# Side-chain swaps in a minibinder against a limiting CO2-inducible protein

The target was a bacterial protein containing a limiting CO2-inducible protein B/C beta carbonic anhydrase domain. Its site comprised several helices, part of a strand and neighbouring loops.

Target sequence: MKNSYLETIREYYPNANYSEILEKEVIAYLEHIGFNPDKVMTANSICSDDINAMQFPISDSGLLGPFYLGGLDGFPFTGLTGVQAFAHHMPEEGALLIYYGPHIGITEEGEIGKVVRDGQDHESNCCGAAQAALAKINDQPQELSLLDYQEDTIVQLFQKNKIRIEDEPYPIQEATEVMFEAIQERIHLLITKSKDEFVGKYLILIGSIFINVDEGAASCIAYKEFQTTNLYTNEVTDHLEGFVTYLAKNNLG

The starting design, a 91-residue helical minibinder: SSLREKIAEQLDELSGGNPALALEIAMDAYDVMEFAGFSEAAIEAMREVVLELADEVDEDDFEENFGDPEFLERYMESFKEYIEELKELAS

Computed backbone of the complex, before any changes:
Amino acid sequence: MKNSYLETIREYYPNANYSEILEKEVIAYLEHIGFNPDKVMTANSICSDDINAMQFPISDSGLLGPFYLGGLDGFPFTGLTGVQAFAHHMPEEGALLIYYGPHIGITEEGEIGKVVRDGQDHESNCCGAAQAALAKINDQPQELSLLDYQEDTIVQLFQKNKIRIEDEPYPIQEATEVMFEAIQERIHLLITKSKDEFVGKYLILIGSIFINVDEGAASCIAYKEFQTTNLYTNEVTDHLEGFVTYLAKNNLG
Amino acid sequence: SSLREKIAEQLDELSGGNPALALEIAMDAYDVMEFAGFSEAAIEAMREVVLELADEVDEDDFEENFGDPEFLERYMESFKEYIEELKELAS
């Protein structure tokens, strides 16, 4: 084994970096562009898989919150009521930050869609819900069941994108991209429908792929969106390139 | 339809017979189903269930969960607009 774990991850996600570094630098970058961290409230739409609580302890960020919006693989199943409740807790003249995205395991040996969890001597699927949905991608269209509707929704999203997913060398990686896009689209839709409920000045959206790793290793994040909206003017600013440049100048890229 | 009846039975089970909770579950699921692009038959069945529940639930059923009369009033305005949109889709 000649590659570091990070180098192995970067074969799939070239812009991935250690989550601890990126989370700290997000706060530093927010200060750099003029935000007061004491007036930033957070919410997340991240899969409830226990591995994420251990590897991405976002609640320890030093920001206010968090509120939890997500369900299986990070899709925001809480809907309008959840977003509206979050919007009402915004600091006055402050900002709401939504962290969101799906997750995917990558083993030290370079297998994507799997991870060796704490206390296990073998790999298991990660995201498990996404892998289960991928296994059903060629099944008949799902009949809706409210008892399993989160998983049925993921199956539906993958079946709608079947050709795209199956045309890739690593279908679980492309399925994770489909999930990111679905989560992103859903969050933007929910924000639009809830516009009048936001009481603060700014909305900050940070979209990522959360990369789970084997027990004892450092988890990673690959950022895909960093956007602010001034809620008083509706001005939208894309900060992703600026953040990447900021990291490179600090020798963290 | 048998799909509509299956959904209604599952909602009764999930809500413990609470009509406001059943309606909230149904509305959230319908909204996600429409977003995810479920079949027209599934979306129509879910819409019918939401509209039936909306006729059974009134402001008193929501009042227990709101401490602020102004917030309750705005919620009911938004809810009524949403139900009217669903009725138009059903027609």

All structures and effects on binding described here came from prediction, not from laboratory experiments. Each round modified the best design so far, called the baseline. Swapped residues always belong to the binder, and the partners they touched to the target.

## Round 1: positions 25, 36 and 63

The swaps were Ile25 to Met, Ala36 to Gly and Glu63 to Met. Only Ala36, in helix 2, had steady contacts, resting against the target's Gln156 and Leu157. Versus the baseline, the variant was probably a far weaker binder. No reliable complex emerged, and no single swap could be blamed yet.

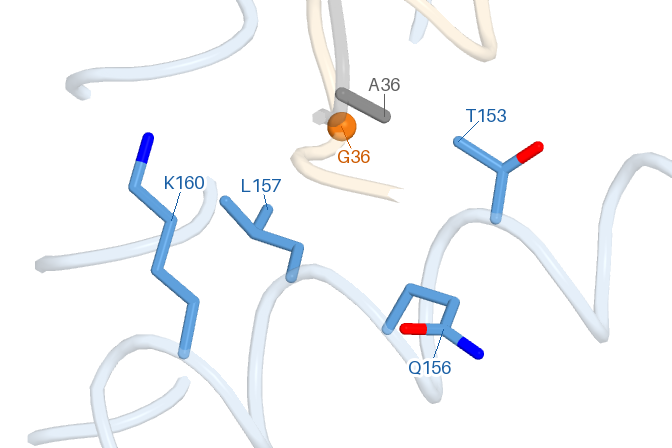
Ala36 to Gly near the target's Gln156 and Leu157, with the old side chain gray, the new one orange and target residues blue. Each close-up shows one of several predicted models, with close polar atoms joined by dashes; the text follows the consensus of the predictions, so the two can differ.

## Round 2: positions 6, 10 and 36

Lys6 went to Leu, Gln10 to Phe and Ala36 to His. In helix 1, Lys6 had formed a salt bridge with the target's Glu143, while Gln10 hydrogen-bonded to Ser145 and the Leu146 backbone. There was reason to expect much weaker binding. The binder's placement became uncertain, perhaps through lost polar contacts or crowding at position 36.

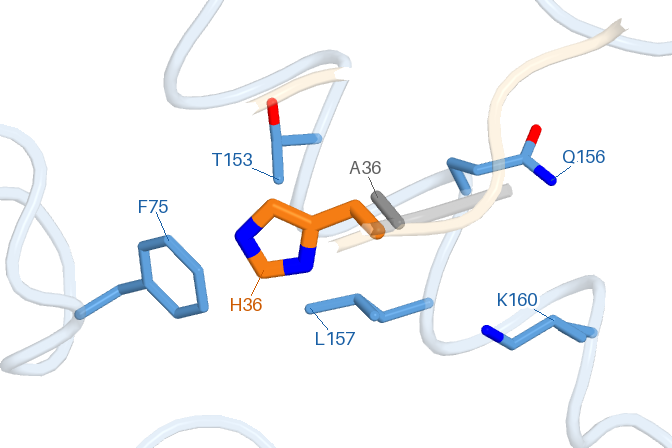
Ala36 to His, overlaid on the earlier pose, near the target's Gln156 and Leu157.

## Round 3: position 36

Ala36, lying against the target's Gln156 and Leu157, went to Gly alone. This was thought to leave the binder far less able to bind. Again no dependable pose appeared, so this swap could account for round 1. Glycine removes a packing methyl group and loosens helices, and either effect may have mattered.

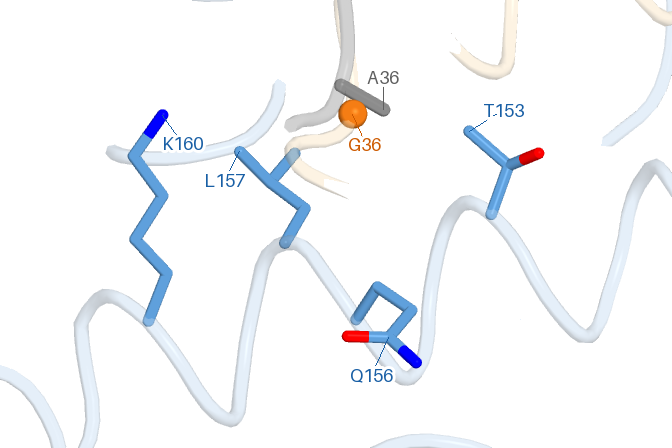
Ala36 to Gly beside the target's Thr153, Gln156 and Leu157.

## Round 4: positions 10, 11 and 28

Gln10 went to Ile, Leu11 to Gln and Asp28 to Ala. The first two had lain against the target's Leu146, and Asp28 had grazed Thr78 and Gly79. In simulations, the variant was predicted to bind far less favorably than the baseline. It had no credible pose, possibly because Ile cannot make side-chain hydrogen bonds and Gln suits a leucine neighbour poorly.

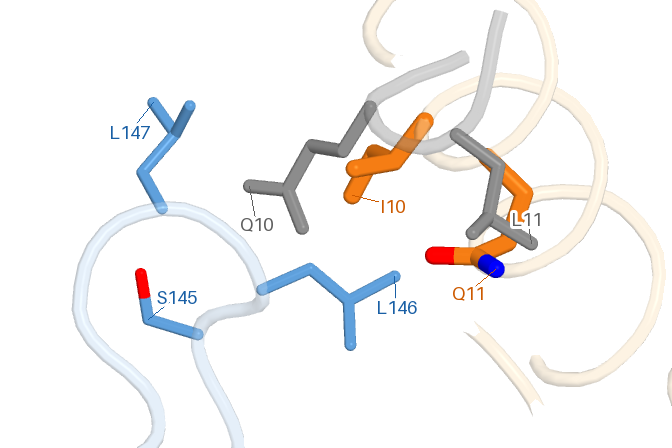
Gln10 to Ile and Leu11 to Gln beside the target's Ser145, Leu146 and Leu147.

## Round 5: positions 10, 27 and 74

Gln10 went to Phe, Met27 to Leu and Arg74 to Glu. Gln10 had held the target's Ser145 loop, Met27 had no steady partner, and Arg74, in helix 5, had paired with Glu197. The variant was probably a much weaker binder. No trustworthy pose formed; lost hydrogen bonds and repulsion from Glu197 were both plausible causes.

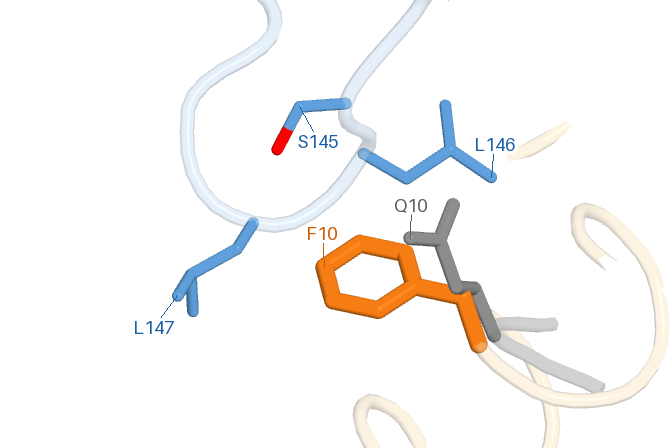
Gln10 to Phe beside the target's Ser145, Leu146 and Leu147.

## Round 6: positions 6, 11 and 32

Lys6 went to Arg, Leu11 to Val and Val32 to Ser. They had touched, respectively, the target's Glu143, Leu146, and a patch of Phe75, Phe77 and Thr153. Binding was expected to be about as strong as before, and the baseline stood. Arg6 kept the salt bridge, Val11 still met Leu146 and Ser32 retained only Phe77, suggesting that this patch did not demand valine.

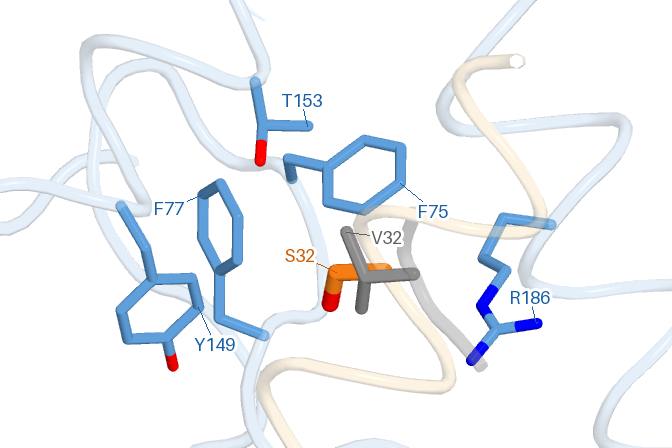
Val32 to Ser near the target's Phe75, Phe77 and Thr153.

## Round 7: position 6

Lys6, the partner of the target's Glu143, went to Glu. The swap was thought to leave the binder less able to bind. Glu6 made no lasting contact, presumably because like charges had replaced an attractive pair.

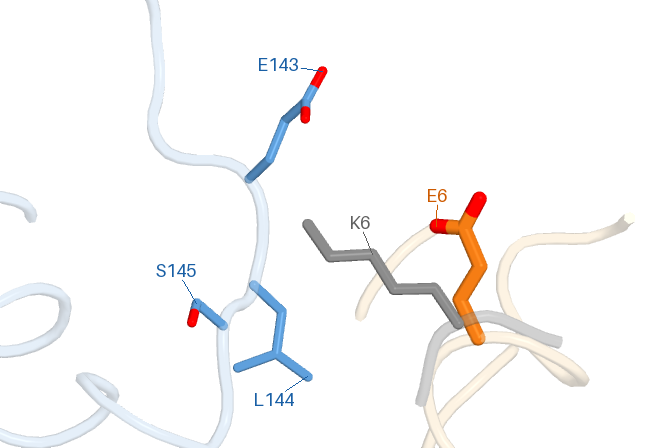
Lys6 to Glu near the target's Glu143, Leu144 and Ser145.

## Round 8: positions 7, 32 and 74

Ile7 went to Val, Val32 to Pro and Arg74 to Gln. Ile7 had brushed the target's Leu146, Val32 had met Phe75, Phe77 and Thr153, and Arg74 had paired with Glu197. The variant was modelled as binding about as favorably as the baseline, which was retained. Val7 reached Leu144, Pro32 kept both phenylalanines and Gln74 lay against His88, perhaps offsetting the lost salt bridge.

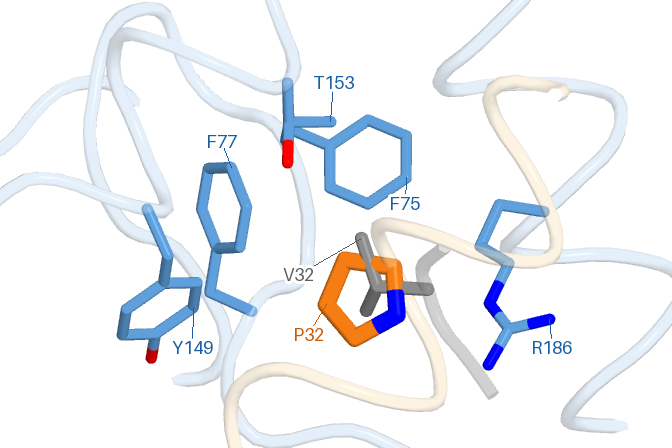
Val32 to Pro near the target's Phe75, Phe77 and Thr153.

## Round 9: position 36

Ala36, next to the target's Gln156 and Leu157, went to Leu. Versus the baseline, this was probably a far weaker binder. The complex could not be placed reliably. Taken with the glycine result, this suggested a space that needed a methyl group but admitted little more.

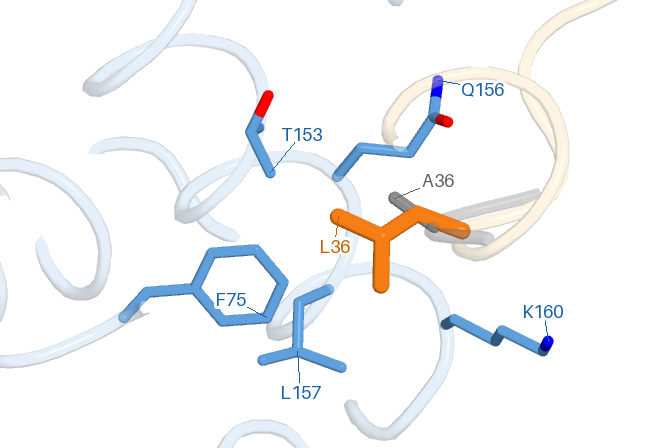
Ala36 to Leu beside the target's Thr153, Gln156 and Leu157.

## Round 10: position 10

Gln10 went to Glu. It had hydrogen-bonded to the target's Ser145 and Leu146 backbone and touched Leu146 and Leu147. There was reason to expect much stronger binding, and the variant became the baseline. Glu10 kept both bonds and nestled against Ser145 and Leu147, while the binder's Met33 and Phe35 gained packing. A carboxylate of the same reach may accept these hydrogen bonds more strongly than an amide.

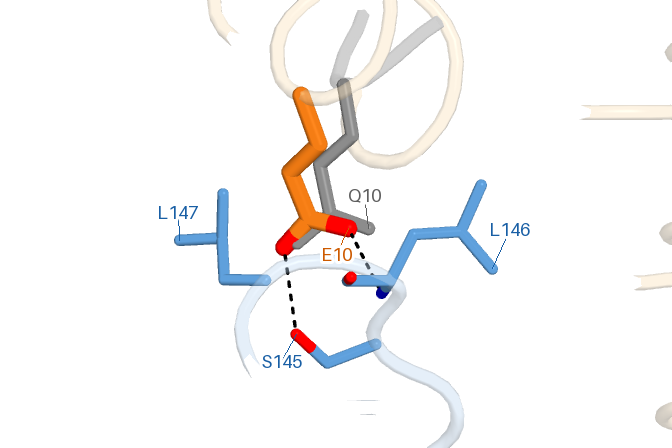
Gln10 to Glu beside the target's Ser145, Leu146 and Leu147.

## Round 11: position 74

Arg74, which now rested on the target's His88, went to Gln. This was thought to leave the binder about as able to bind, and the swap was not kept. Gln74 hydrogen-bonded to His88, so a positive charge seemed dispensable here.

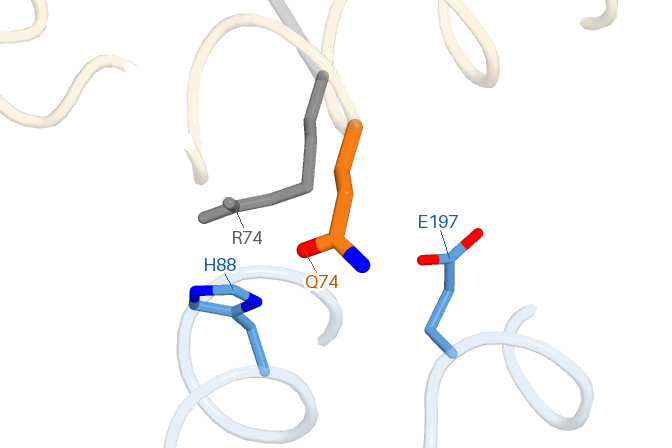
Arg74 to Gln near the target's His88 and Glu197.

## Round 12: position 10

Glu10, bonded to the target's Ser145 and Leu146 backbone, went to Thr. Simulations predicted that the variant would bind far less favorably than the baseline. Thr10 touched Leu146 and Leu147 but made neither hydrogen bond, and the binder's Leu3, Lys6 and Ile7 also lost contacts. Threonine was probably too short to anchor helix 1.

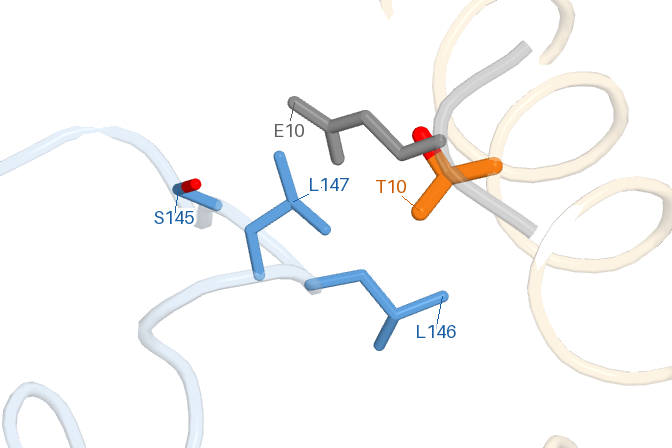
Glu10 to Thr beside the target's Ser145, Leu146 and Leu147.

## Round 13: positions 32, 33 and 78

Val32 went to Ala, Met33 to Phe and Ser78 to Ala. Val32 had met the target's Phe75, Phe77 and Thr153, Met33 had met Leu144, Leu146 and Tyr149, and Ser78 had skimmed Gln84. The variant was probably the stronger binder and became the baseline. Ala32 kept Phe77 and Thr153, Phe33 kept methionine's partners, and Ala78 settled against Thr81 and Gln84. Closer nonpolar packing may have helped, though no swap was isolated.

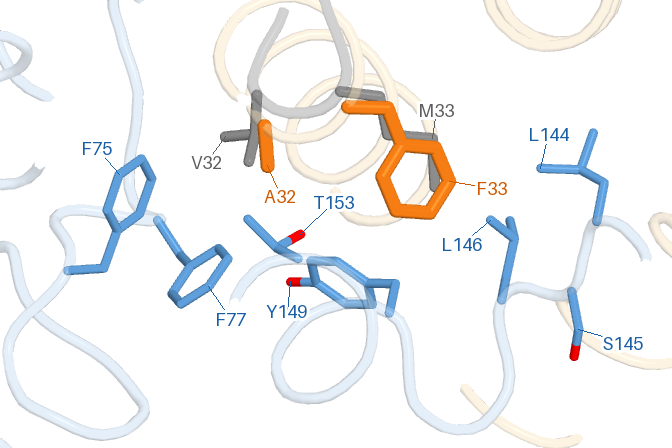
Met33 to Phe and Val32 to Ala near the target's Phe77, Leu144, Leu146, Tyr149 and Thr153.

## Round 14: position 32

Ala32, against the target's Phe77 and Thr153, went to Met. There was reason to expect much weaker binding. Met32 had the same partners, but the binder's Met27, Ala29 and Ala78 lost contacts. Since the tolerated Val, Ser, Pro and Ala are all compact, the longer chain probably displaced the binder.

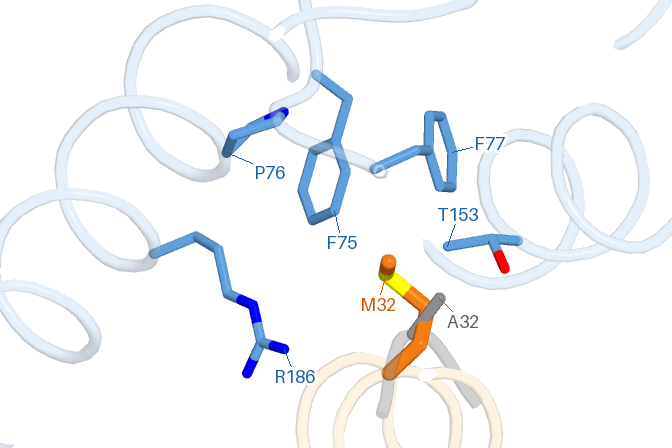
Ala32 to Met near the target's Phe75, Phe77 and Thr153.

## Round 15: positions 6, 14 and 35

Lys6 went to Tyr, Leu14 to Glu and Phe35 to Tyr. Lys6 had bonded to the target's Leu144 backbone, Leu14 had covered Leu146 and Leu147, and Phe35 had sat among Phe75, Ala182, Glu185 and Arg186. The variant was thought to be far less able to bind. No convincing pose remained; a charge against leucines or a hydroxyl in a tight pocket might have been responsible.

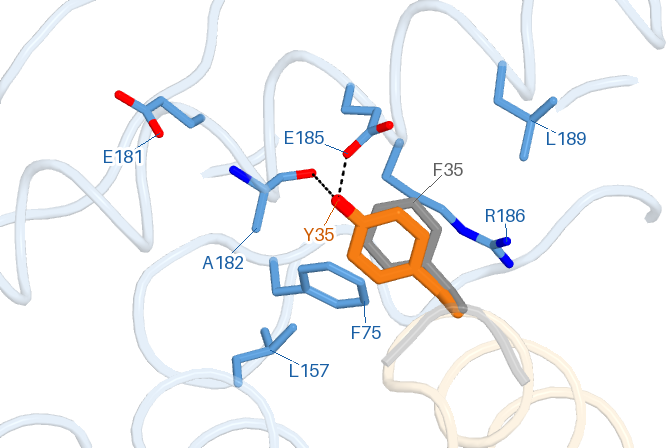
Phe35 to Tyr among the target's Phe75, Ala182, Glu185 and Arg186.

## Round 16: positions 3, 38 and 82

Leu3 went to Lys, Phe38 to Val and Tyr82 to Phe. Leu3 had touched the target's Leu144, the loop residue Phe38 had spanned Asp152, Thr153 and Gln156, and Tyr82 had met Thr81. In simulations, the variant was predicted to bind less favorably than the baseline. Lys3 and Phe82 had no stable partners and Val38 reached only Gln156, so reduced packing was the likely cause.

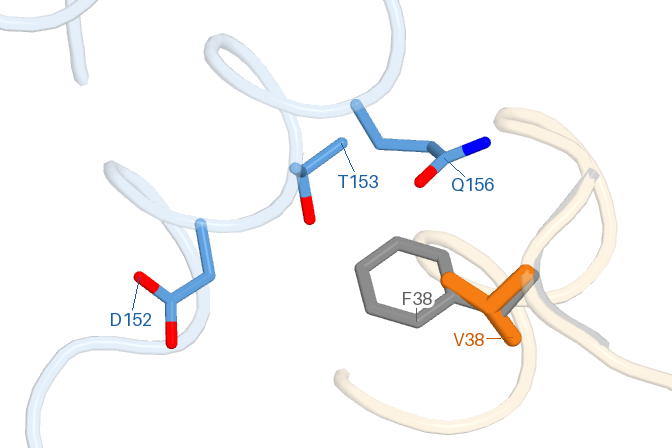
Phe38 to Val beside the target's Asp152, Thr153 and Gln156.

## Round 17: positions 28, 42 and 74

Asp28 went to Asn, Ala42 to Asp and Arg74 to His. They had rested, respectively, on the target's Tyr149, Leu144, and Ala85 with His88. The variant was probably the stronger binder and became the baseline. Asp42 and His74 kept the old partners, while Asn28 hydrogen-bonded to the Gly79 backbone and the binder's Asp68 to His89. These bonds may explain the gain, but the swaps were not tested separately.

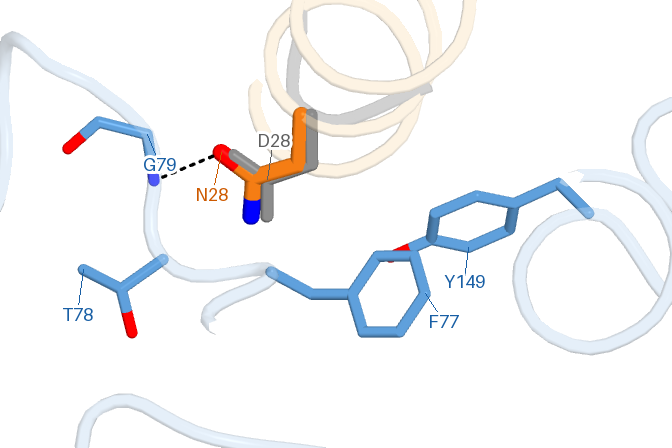
Asp28 to Asn near the target's Phe77, Thr78, Gly79 and Tyr149.

## The final design and the target's preferences

The best design carried the swaps from rounds 10, 13 and 17. It had a confidently modelled interface and was predicted to bind far better than the start.

Final sequence: SSLREKIAEELDELSGGNPALALEIAMNAYDAFEFAGFSEADIEAMREVVLELADEVDEDDFEENFGDPEFLEHYMEAFKEYIEELKELAS

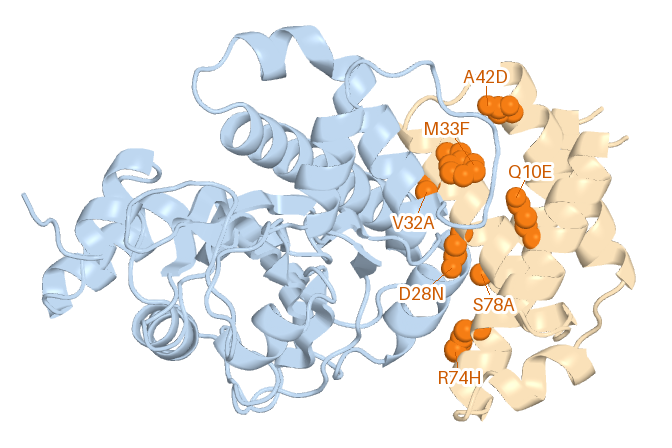
The final complex, with the target pale blue, the binder pale orange and side chains differing from the start as orange spheres.

The predictions most clearly favored Glu at binder position 10, hydrogen-bonding to the target's Ser145 and Leu146 backbone, Ala at 36 against Gln156 and Leu157, and a compact residue at 32 against Phe77. Position 6 suited Lys or Arg, while 74 tolerated Arg, Gln or His.

With less isolated evidence, they favored nonpolar binder residues at 3, 7, 11, 14 and 33 around the target's Leu144, Leu146 and Leu147, Phe at 35 and 38 against its helices, Ala at 78, and Asn at 28 beside the Gly79 backbone. They disfavored Gly or bulk at 36, a long side chain at 32, a negative charge at 6, and any residue at 10 unable to make the hydrogen bonds to that target loop.